Side-chain substitutions in a minibinder against a MarR-type domain

The target is an HTH marR-type domain-containing protein from Bacillales.

Target sequence: MNSSELYNLHLEIKELSSLSQELVEPLLVKYDLTSVQYRALQLIVLNESIAVKDVSNHLKIKPAAGTALIDRLERKKMIKRVHSEDDRRVVFIQSTESGMEAYHSINKSLAKIFRDYYSVLNEEETERLKQIVGKLTEHVSSRIENKI

Starting binder sequence: DEELEEELEEKKEEYKEALKKYRKAFKESLKSGSYKSRRKAFKAFQDVQAVAFEWFQAYVKLNGLDEDSEKADKAMVKLYKKELKEAKKEMKKQ

Modelled complex:
Amino acid sequence: MNSSELYNLHLEIKELSSLSQELVEPLLVKYDLTSVQYRALQLIVLNESIAVKDVSNHLKIKPAAGTALIDRLERKKMIKRVHSEDDRRVVFIQSTESGMEAYHSINKSLAKIFRDYYSVLNEEETERLKQIVGKLTEHVSSRIENKI
Amino acid sequence: DEELEEELEEKKEEYKEALKKYRKAFKESLKSGSYKSRRKAFKAFQDVQAVAFEWFQAYVKLNGLDEDSEKADKAMVKLYKKELKEAKKEMKKQ
Repeated sequence: MNSSELYNLHLEIKELSSLSQELVEPLLVKYDLTSVQYRALQLIVLNESIAVKDVSNHLKIKPAAGTALIDRLERKKMIKRVHSEDDRRVVFIQSTESGMEAYHSINKSLAKIFRDYYSVLNEEETERLKQIVGKLTEHVSSRIENKI
Repeated sequence: DEELEEELEEKKEEYKEALKKYRKAFKESLKSGSYKSRRKAFKAFQDVQAVAFEWFQAYVKLNGLDEDSEKADKAMVKLYKKELKEAKKEMKKQ
């Protein structure tokens, strides 16, 4: 394949990713969450107690945007702020019961959505796709690492 | 029943181990910031997701629950919550 054909293949991959997001969006709207809010909630649930700066860092958003995101999740009662017993200037973020329930319910629904999404592929095709994606991911990651 | 109880306990232990590995990898990715460390944390996260689902499946089998029911979801959330708290305590000891 020539360079133009490979670039067009990449454009098709981007379009596929965009279409798959359209499958996810209605689920998140049902829970009154944006995609970034769900990703934050996931991180907070799995780490139990995490600093606001670590959430912002992980999501690659500005500190102010991270604070606003945390405020919105707190207003929804999905997380809470907790001061460190050792140093009250240190604030941790923890999930609430409501936040845990939302995360796990959404996560289970996402698994069902993508089971259907991949259902047109057999096991061999799915495994090959996983290997191909892994190859490209490793190649690109290595190149970025070496230039940084 | 005994076989199912053993399977449930086995998946619980796998979840605890996967979660411990993920939290360690996540902390390292924050310190390093490298793509390699972030990739390792991502792979560990995927393992937590896979084992969490397997543990849930073992739980609904043992208890004769409908896996799509709210009852099953709420019961497993309580179990996940317990292990999430315990794994955090163990990580602090290191």

Every structure and binding outcome described here was predicted by computation, and none was measured.

The first variant changed the binder's Tyr22 to Phe, Phe45 to Tyr and Val77 to Ser. It was expected to be a weaker binder than the starting design, which remained the current lead. In helix 1, Phe22 still lay against the target's Leu46 but lacked the hydroxyl that had hydrogen-bonded to Asn47. In helix 2, Tyr45 kept its packing on the target's Gln42 and Leu46 and added a hydrogen bond to Gln42. In helix 3, Val77 had nestled among the target's Met100, Glu101 and His104, whereas the small, polar serine only grazed Glu101. That lost packing was a plausible cost, though the three effects could not be separated.

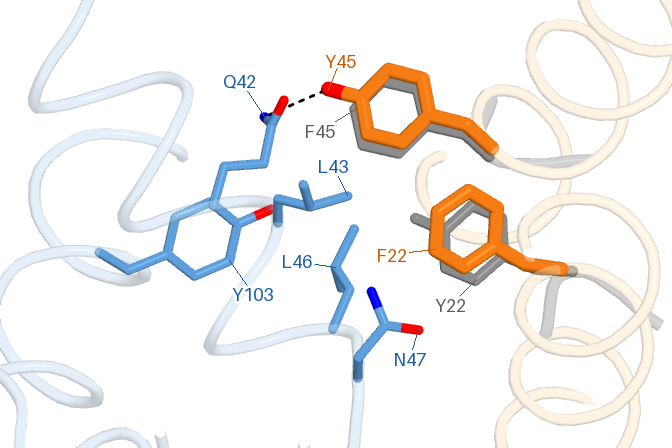
Phe45 to Tyr and Tyr22 to Phe near the target's Gln42, Leu46 and Asn47, with old side chains in gray, new ones in orange and target residues in blue. Here and below, any dashes link polar atoms that lie close in one sampled model; the text counts only contacts that most of the models share.

Next came Tyr35 to Val, Lys78 to Leu and Lys88 to Glu. These were predicted to be tolerated, with no gain, and the lead stayed as it was. Tyr35, in helix 2, had rested on the target's Ile144 and Ile148 and made a backbone hydrogen bond to Glu145; valine touched Ser141 and Ile144 instead. In helix 3, position 78 had little contact either way, while Glu88 put a negative charge beside the target's Glu48. Such repulsion may matter little where water can screen it.

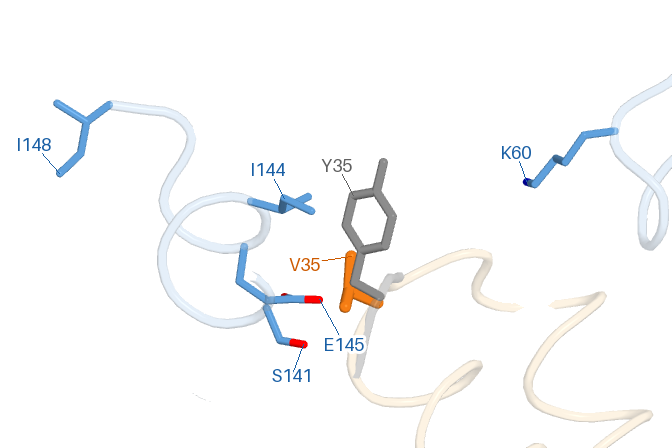
Tyr35 to Val, with the target's Ser141, Ile144, Glu145 and Ile148.

With Phe45 to Tyr, Gln49 to Arg and Ser69 to Met, the modelled interface deteriorated sharply, and the variant was dropped. Tyr45 again hydrogen-bonded to the target's Gln42. Gln49, in helix 2, had bonded to both Tyr103 and Asn107 of the target, but the longer, charged arginine kept only Asn107. Met69, like the serine before it, hardly reached the target from its loop. Nearby, the binder's Glu67 lost its backbone hydrogen bond to the target's Lys108, and the binder's Asp68 lost its salt bridge to Lys112. Poor fit in helix 2 may have disturbed the loop, although the loop substitution could also have done so.

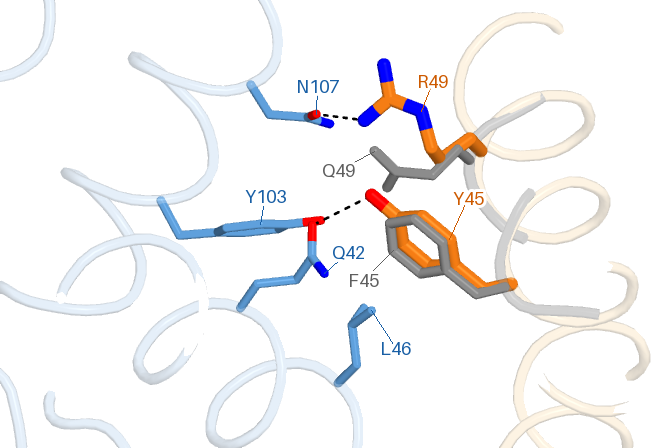
Phe45 to Tyr and Gln49 to Arg, with the target's Gln42, Leu46, Tyr103 and Asn107.

Phe42 to Glu, in binder helix 2, was tested alone. The modelled interaction got stronger, and this variant became the current lead. Neither side chain made a steady contact with the target, so direct contacts did not explain the gain. Its neighbors shifted, however. The binder's Arg38 gained a hydrogen bond to the backbone of the target's His58, and the binder's Arg39 traded packing on Thr137 for a hydrogen bond to Ser141. A glutamate about one helical turn from these arginines might have helped to position them.

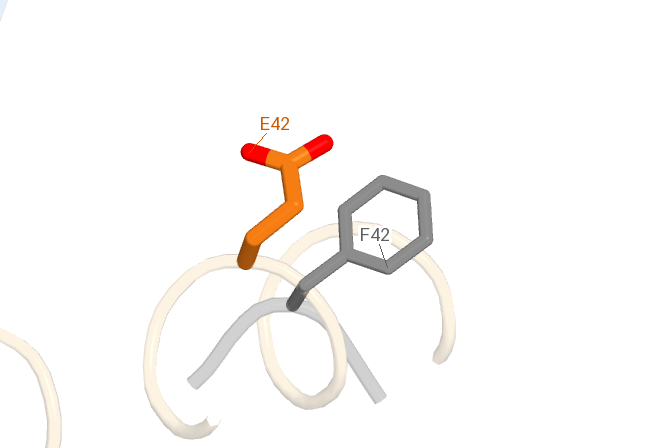
Phe42 to Glu, with no target residue close enough to be drawn.

The new lead then received Phe45 to Leu, Glu67 to Ala and Met76 to Leu. The result was expected to be a weaker binder and was not kept. Leu45 still met the target's Gln42 but no longer reached Leu46. Ala67 preserved the loop's backbone hydrogen bond to the target's Lys108, which needs no particular side chain, but gave up the packing and salt bridge with Lys112. Leu76, in helix 3, lost methionine's contact with the target's His104. The hydrogen bonds recently gained by the binder's Arg38 and Arg39 also vanished, leaving several possible causes.

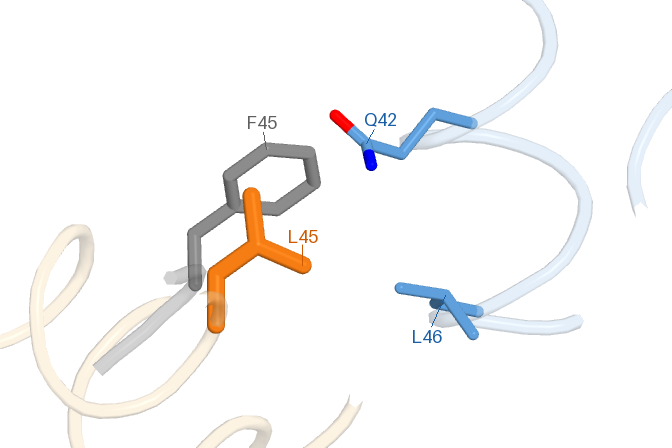
Phe45 to Leu, with the target's Gln42 and Leu46.

Another variant combined Tyr22 to Phe, Tyr35 to Arg and Lys36 to Glu. The modelled interaction was essentially unchanged, so the lead was retained. Phe22 again lost the hydrogen bond to the target's Asn47. In helix 2, Arg35 kept only Ile144 of the three target residues that tyrosine had covered, and Glu36 scarcely met the target's Glu145, against which lysine had lain. Small packing gains elsewhere may have compensated. Still, the result suggested that the Tyr22 hydroxyl was dispensable, shifting suspicion in the first variant toward positions 45 and 77.

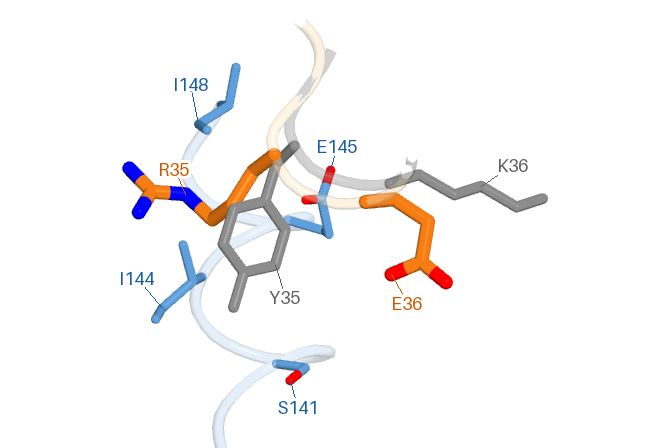
Tyr35 to Arg and Lys36 to Glu, with the target's Ser141, Ile144, Glu145 and Ile148.

Arg23 to Phe, Leu30 to Ser and Phe56 to Asp were together predicted to be damaging, and none was carried forward. In helix 1, Phe23 lost arginine's hydrogen bond to the backbone of the target's Leu46 and its packing on Asn47. Ser30 exchanged packing on the target's Asp54 for a hydrogen bond to His58. In helix 2, Phe56 had covered the target's His104 and Lys108, whereas aspartate offered only a hydrogen bond to His104. The new polar bonds probably failed to repay the lost nonpolar contact, since such groups must shed water to pair.

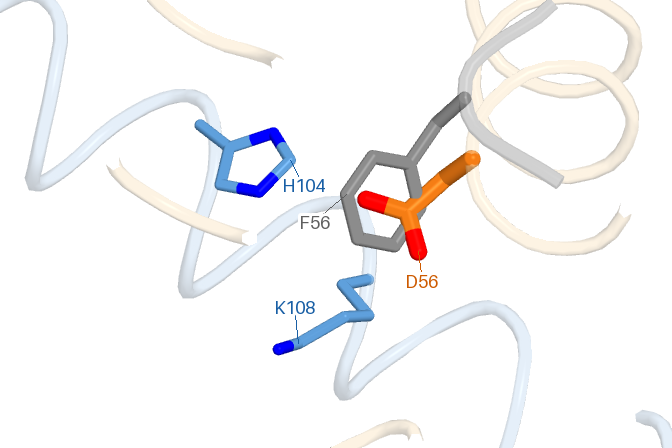
Phe56 to Asp, with the target's His104 and Lys108.

Leu30 to Ile, on its own, left the modelled interaction about the same and was not adopted. Isoleucine lay against the target's Asp54 just as leucine had, although the binder's Tyr80 lost a hydrogen bond to the target's His104. Position 30 apparently accepted either shape of a medium aliphatic side chain.

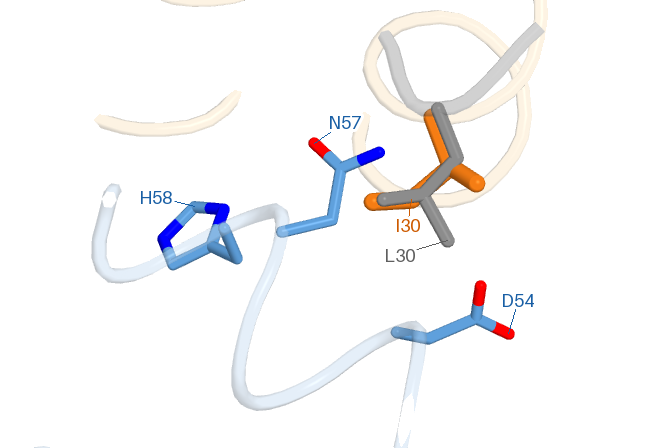
Leu30 to Ile, with the target's Asp54, Asn57 and His58.

Tyr15 to Trp, Gln49 to Met and Lys85 to His came as a group. They were predicted to be tolerated but did not displace the lead. Position 15, in helix 1, went from brushing the target's Leu46 to having no steady contact. Met49 replaced a hydrogen bond to the target's Tyr103 with packing across Tyr103 and Asn107, and His85, in helix 3, gained a hydrogen bond to the target's Glu48. An uncharged side chain of roughly glutamine's size thus seemed acceptable at 49 even without that bond.

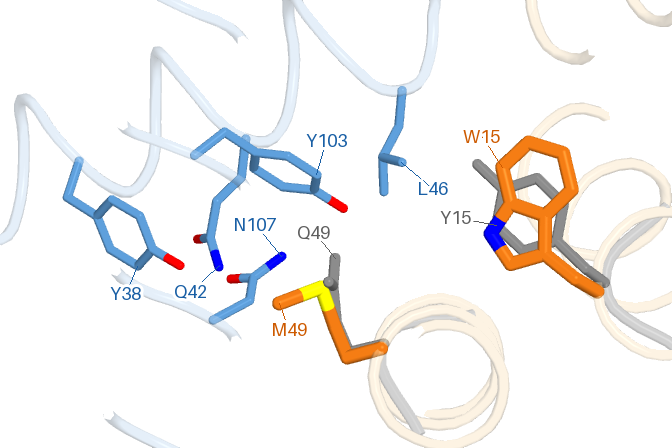
Gln49 to Met and Tyr15 to Trp, with the target's Gln42, Leu46, Tyr103 and Asn107.

When Phe26 to Leu, Arg38 to Ser and Glu67 to Gln were combined, the modelled interaction got weaker, and the lead held. The ring of Phe26, in helix 1, had spanned the target's Leu43, Asn47, Ile50 and His58; leucine reached only Leu43 and His58. Ser38 removed a positive charge near the target's Lys60 and hydrogen-bonded to that residue, but lost the packing there and the bond to the His58 backbone. Neutral Gln67 could not form the salt bridge with the target's Lys112. Any of these losses might have outweighed the relief of charge repulsion.

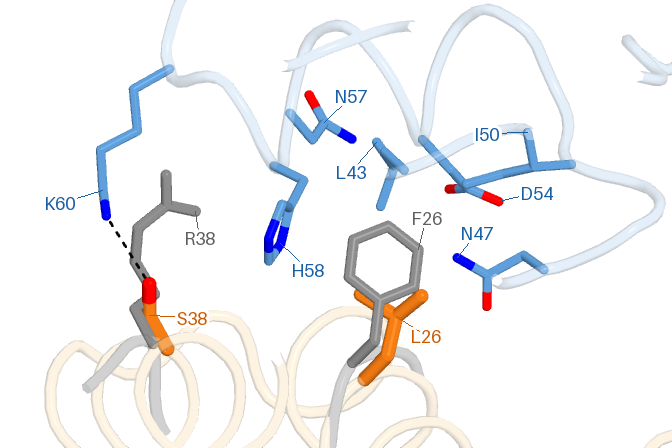
Phe26 to Leu and Arg38 to Ser, with the target's Leu43, Asn47, Ile50, His58 and Lys60.

The single substitution Arg23 to Leu was predicted to be neutral and was set aside. Leucine kept the contact with the target's Asn47 but could not hydrogen-bond to the Leu46 backbone. That bond therefore appeared to contribute little, which made its loss an unlikely explanation for the earlier result with Phe23.

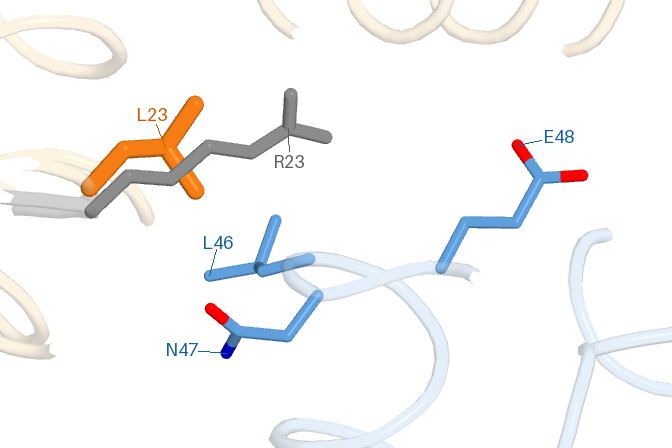
Arg23 to Leu, with the target's Leu46, Asn47 and Glu48.

A variant carrying Leu30 to Phe, Val48 to Leu and Glu67 to Arg was expected to be a much weaker binder and was discarded. Phe30 and helix 2's Leu48 kept their respective target partners, Asp54 and Leu46, so their added bulk reached nothing new. Arg67 lost the salt bridge to the target's Lys112 and brought a positive charge near Arg115. The binder's Asp68 and Asp73 formed new salt bridges to those basic residues, while its Lys36 and Arg38 lost contacts. Charge reversal beside a basic patch was a likely contributor, though crowding by the larger side chains could not be excluded.

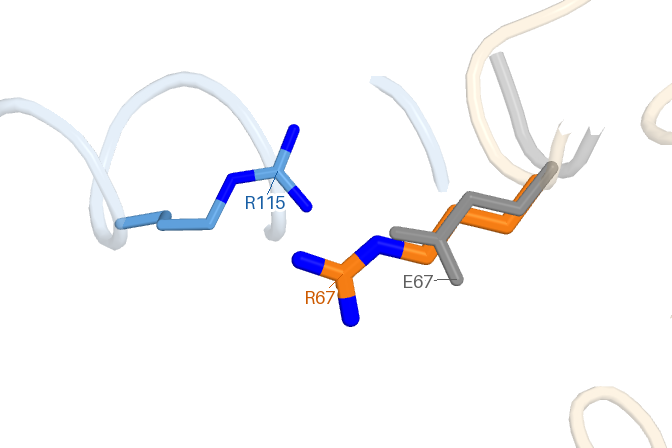
Glu67 to Arg near the target's Arg115, with the old binder laid onto the new pose.

Gln49 to Asn, Phe53 to Ala and Lys81 to Arg followed. The modelled interface improved, and all three joined Glu42 in the current lead. The shorter Asn49 kept the hydrogen bond and packing with the target's Tyr103 and added a backbone hydrogen bond to Asn107. Ala53, one turn along helix 2, gave up phenylalanine's packing on the target's Lys108 and Ala111. Arg81, in helix 3, lost lysine's salt bridge to the target's Glu97 and only skimmed Met100. These losses made the gain hard to explain from contacts alone. Smaller residues at 49 and 53 perhaps let the helix seat better, but no substitution was isolated.

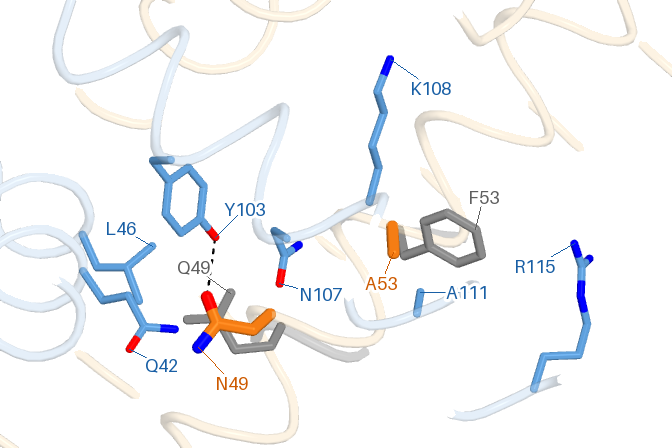
Gln49 to Asn and Phe53 to Ala, with the target's Tyr103, Asn107, Lys108 and Ala111.

Ala52 to Gly, in helix 2, was predicted to be tolerated without benefit, and alanine stayed. Its methyl group had only brushed the target's Tyr103 and Asn107, and glycine retained a faint contact with Asn107. Little was lost at the interface, though glycine generally makes a helix less stable.

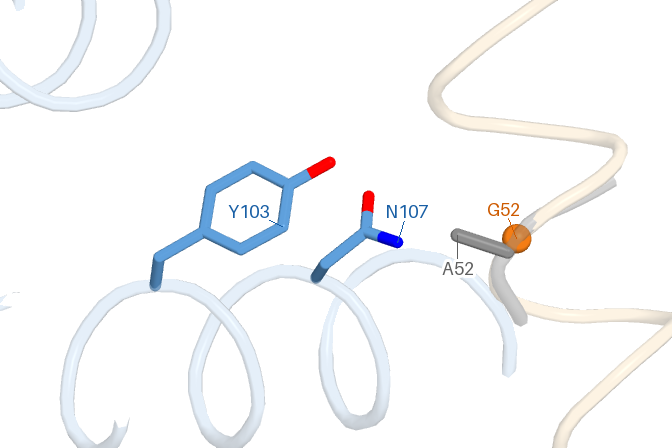
Ala52 to Gly, with the target's Tyr103 and Asn107.

After Lys89 to Ala, the modelled interaction was no stronger or weaker, and the lead was unchanged. This helix 3 position had no steady contact with the target in either form, so its charge presumably mattered little.

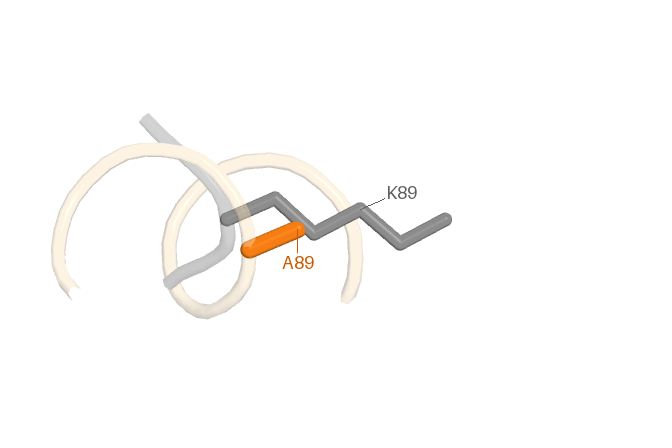
Lys89 to Ala, with no target residue within drawing range.

Glu67 to Asp was also predicted to make little difference and was not taken up. The shorter acid lost its packing on the target's Lys112 but kept the salt bridge, along with the backbone hydrogen bond to Lys108. Alanine, glutamine and arginine had each broken that bridge in variants predicted to be weaker. Those variants all carried other substitutions, but the pattern suggested that charge mattered more here than length.

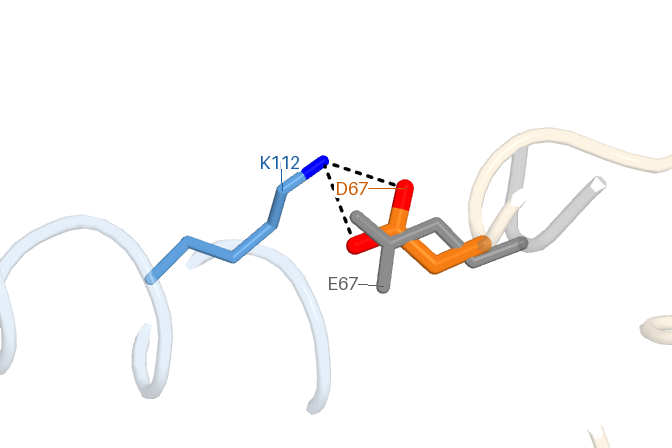
Glu67 to Asp, with the target's Lys112.

Changing Leu8 to Phe in helix 1 left the modelled interface much as it was, and leucine was retained. Neither residue engaged the target steadily, so the larger ring had no evident partner.

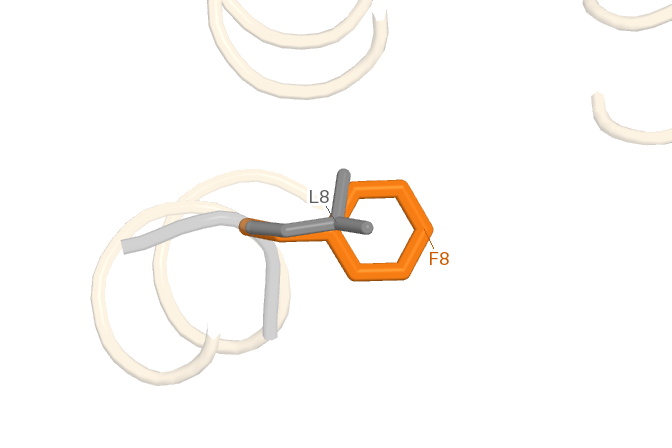
Leu8 to Phe, with no target residue near enough to show.

The best design overall carried Phe42 to Glu, Gln49 to Asn, Phe53 to Ala and Lys81 to Arg. It was expected to be a stronger binder than the starting design, and its interface was predicted with confidence. In this model, the binder's Glu42 formed a salt bridge with the target's Arg39, a contact not seen when the substitution was introduced.

Final binder sequence: DEELEEELEEKKEEYKEALKKYRKAFKESLKSGSYKSRRKAEKAFQDVNAVAAEWFQAYVKLNGLDEDSEKADKAMVKLYRKELKEAKKEMKKQ

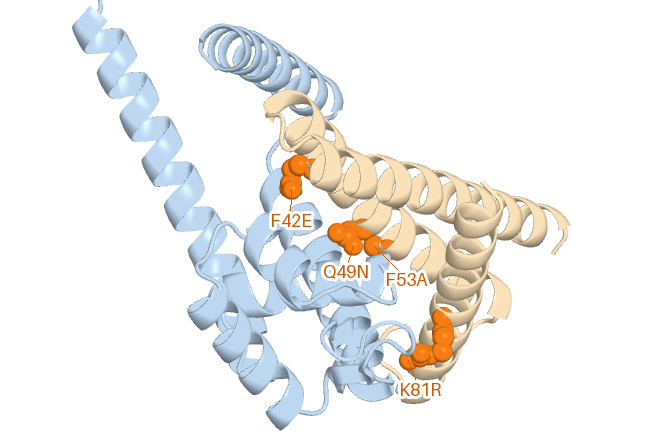
The whole final complex, with the target in pale blue, the binder in pale orange and side chains that differ from the start as orange spheres.

Taken together, the predictions favored broad nonpolar packing on two target surfaces, though much of the evidence came from combined substitutions. The binder's Phe26 and Phe45, supported by Tyr22, Val48 and Leu84, covered the region around the target's Leu43, Leu46 and Ile50, with leucine or isoleucine at binder position 30 beside it. The binder's Phe56, Met76, Val77 and Tyr80 surrounded the target's His104. Between these surfaces, the models preferred an uncharged residue at binder position 49 facing the target's Tyr103 and Asn107, best of all asparagine in the company of Ala53 and Arg81. They also favored glutamate at binder position 42 and an acid at 67 facing the target's Lys112. Binder positions 8, 23, 35, 36 and 89 appeared permissive. The changes to avoid, on these predictions, were leucine at 26 or 45, tyrosine at 45, small polar replacements at 30, 56 or 77, and arginine at 49 or 67.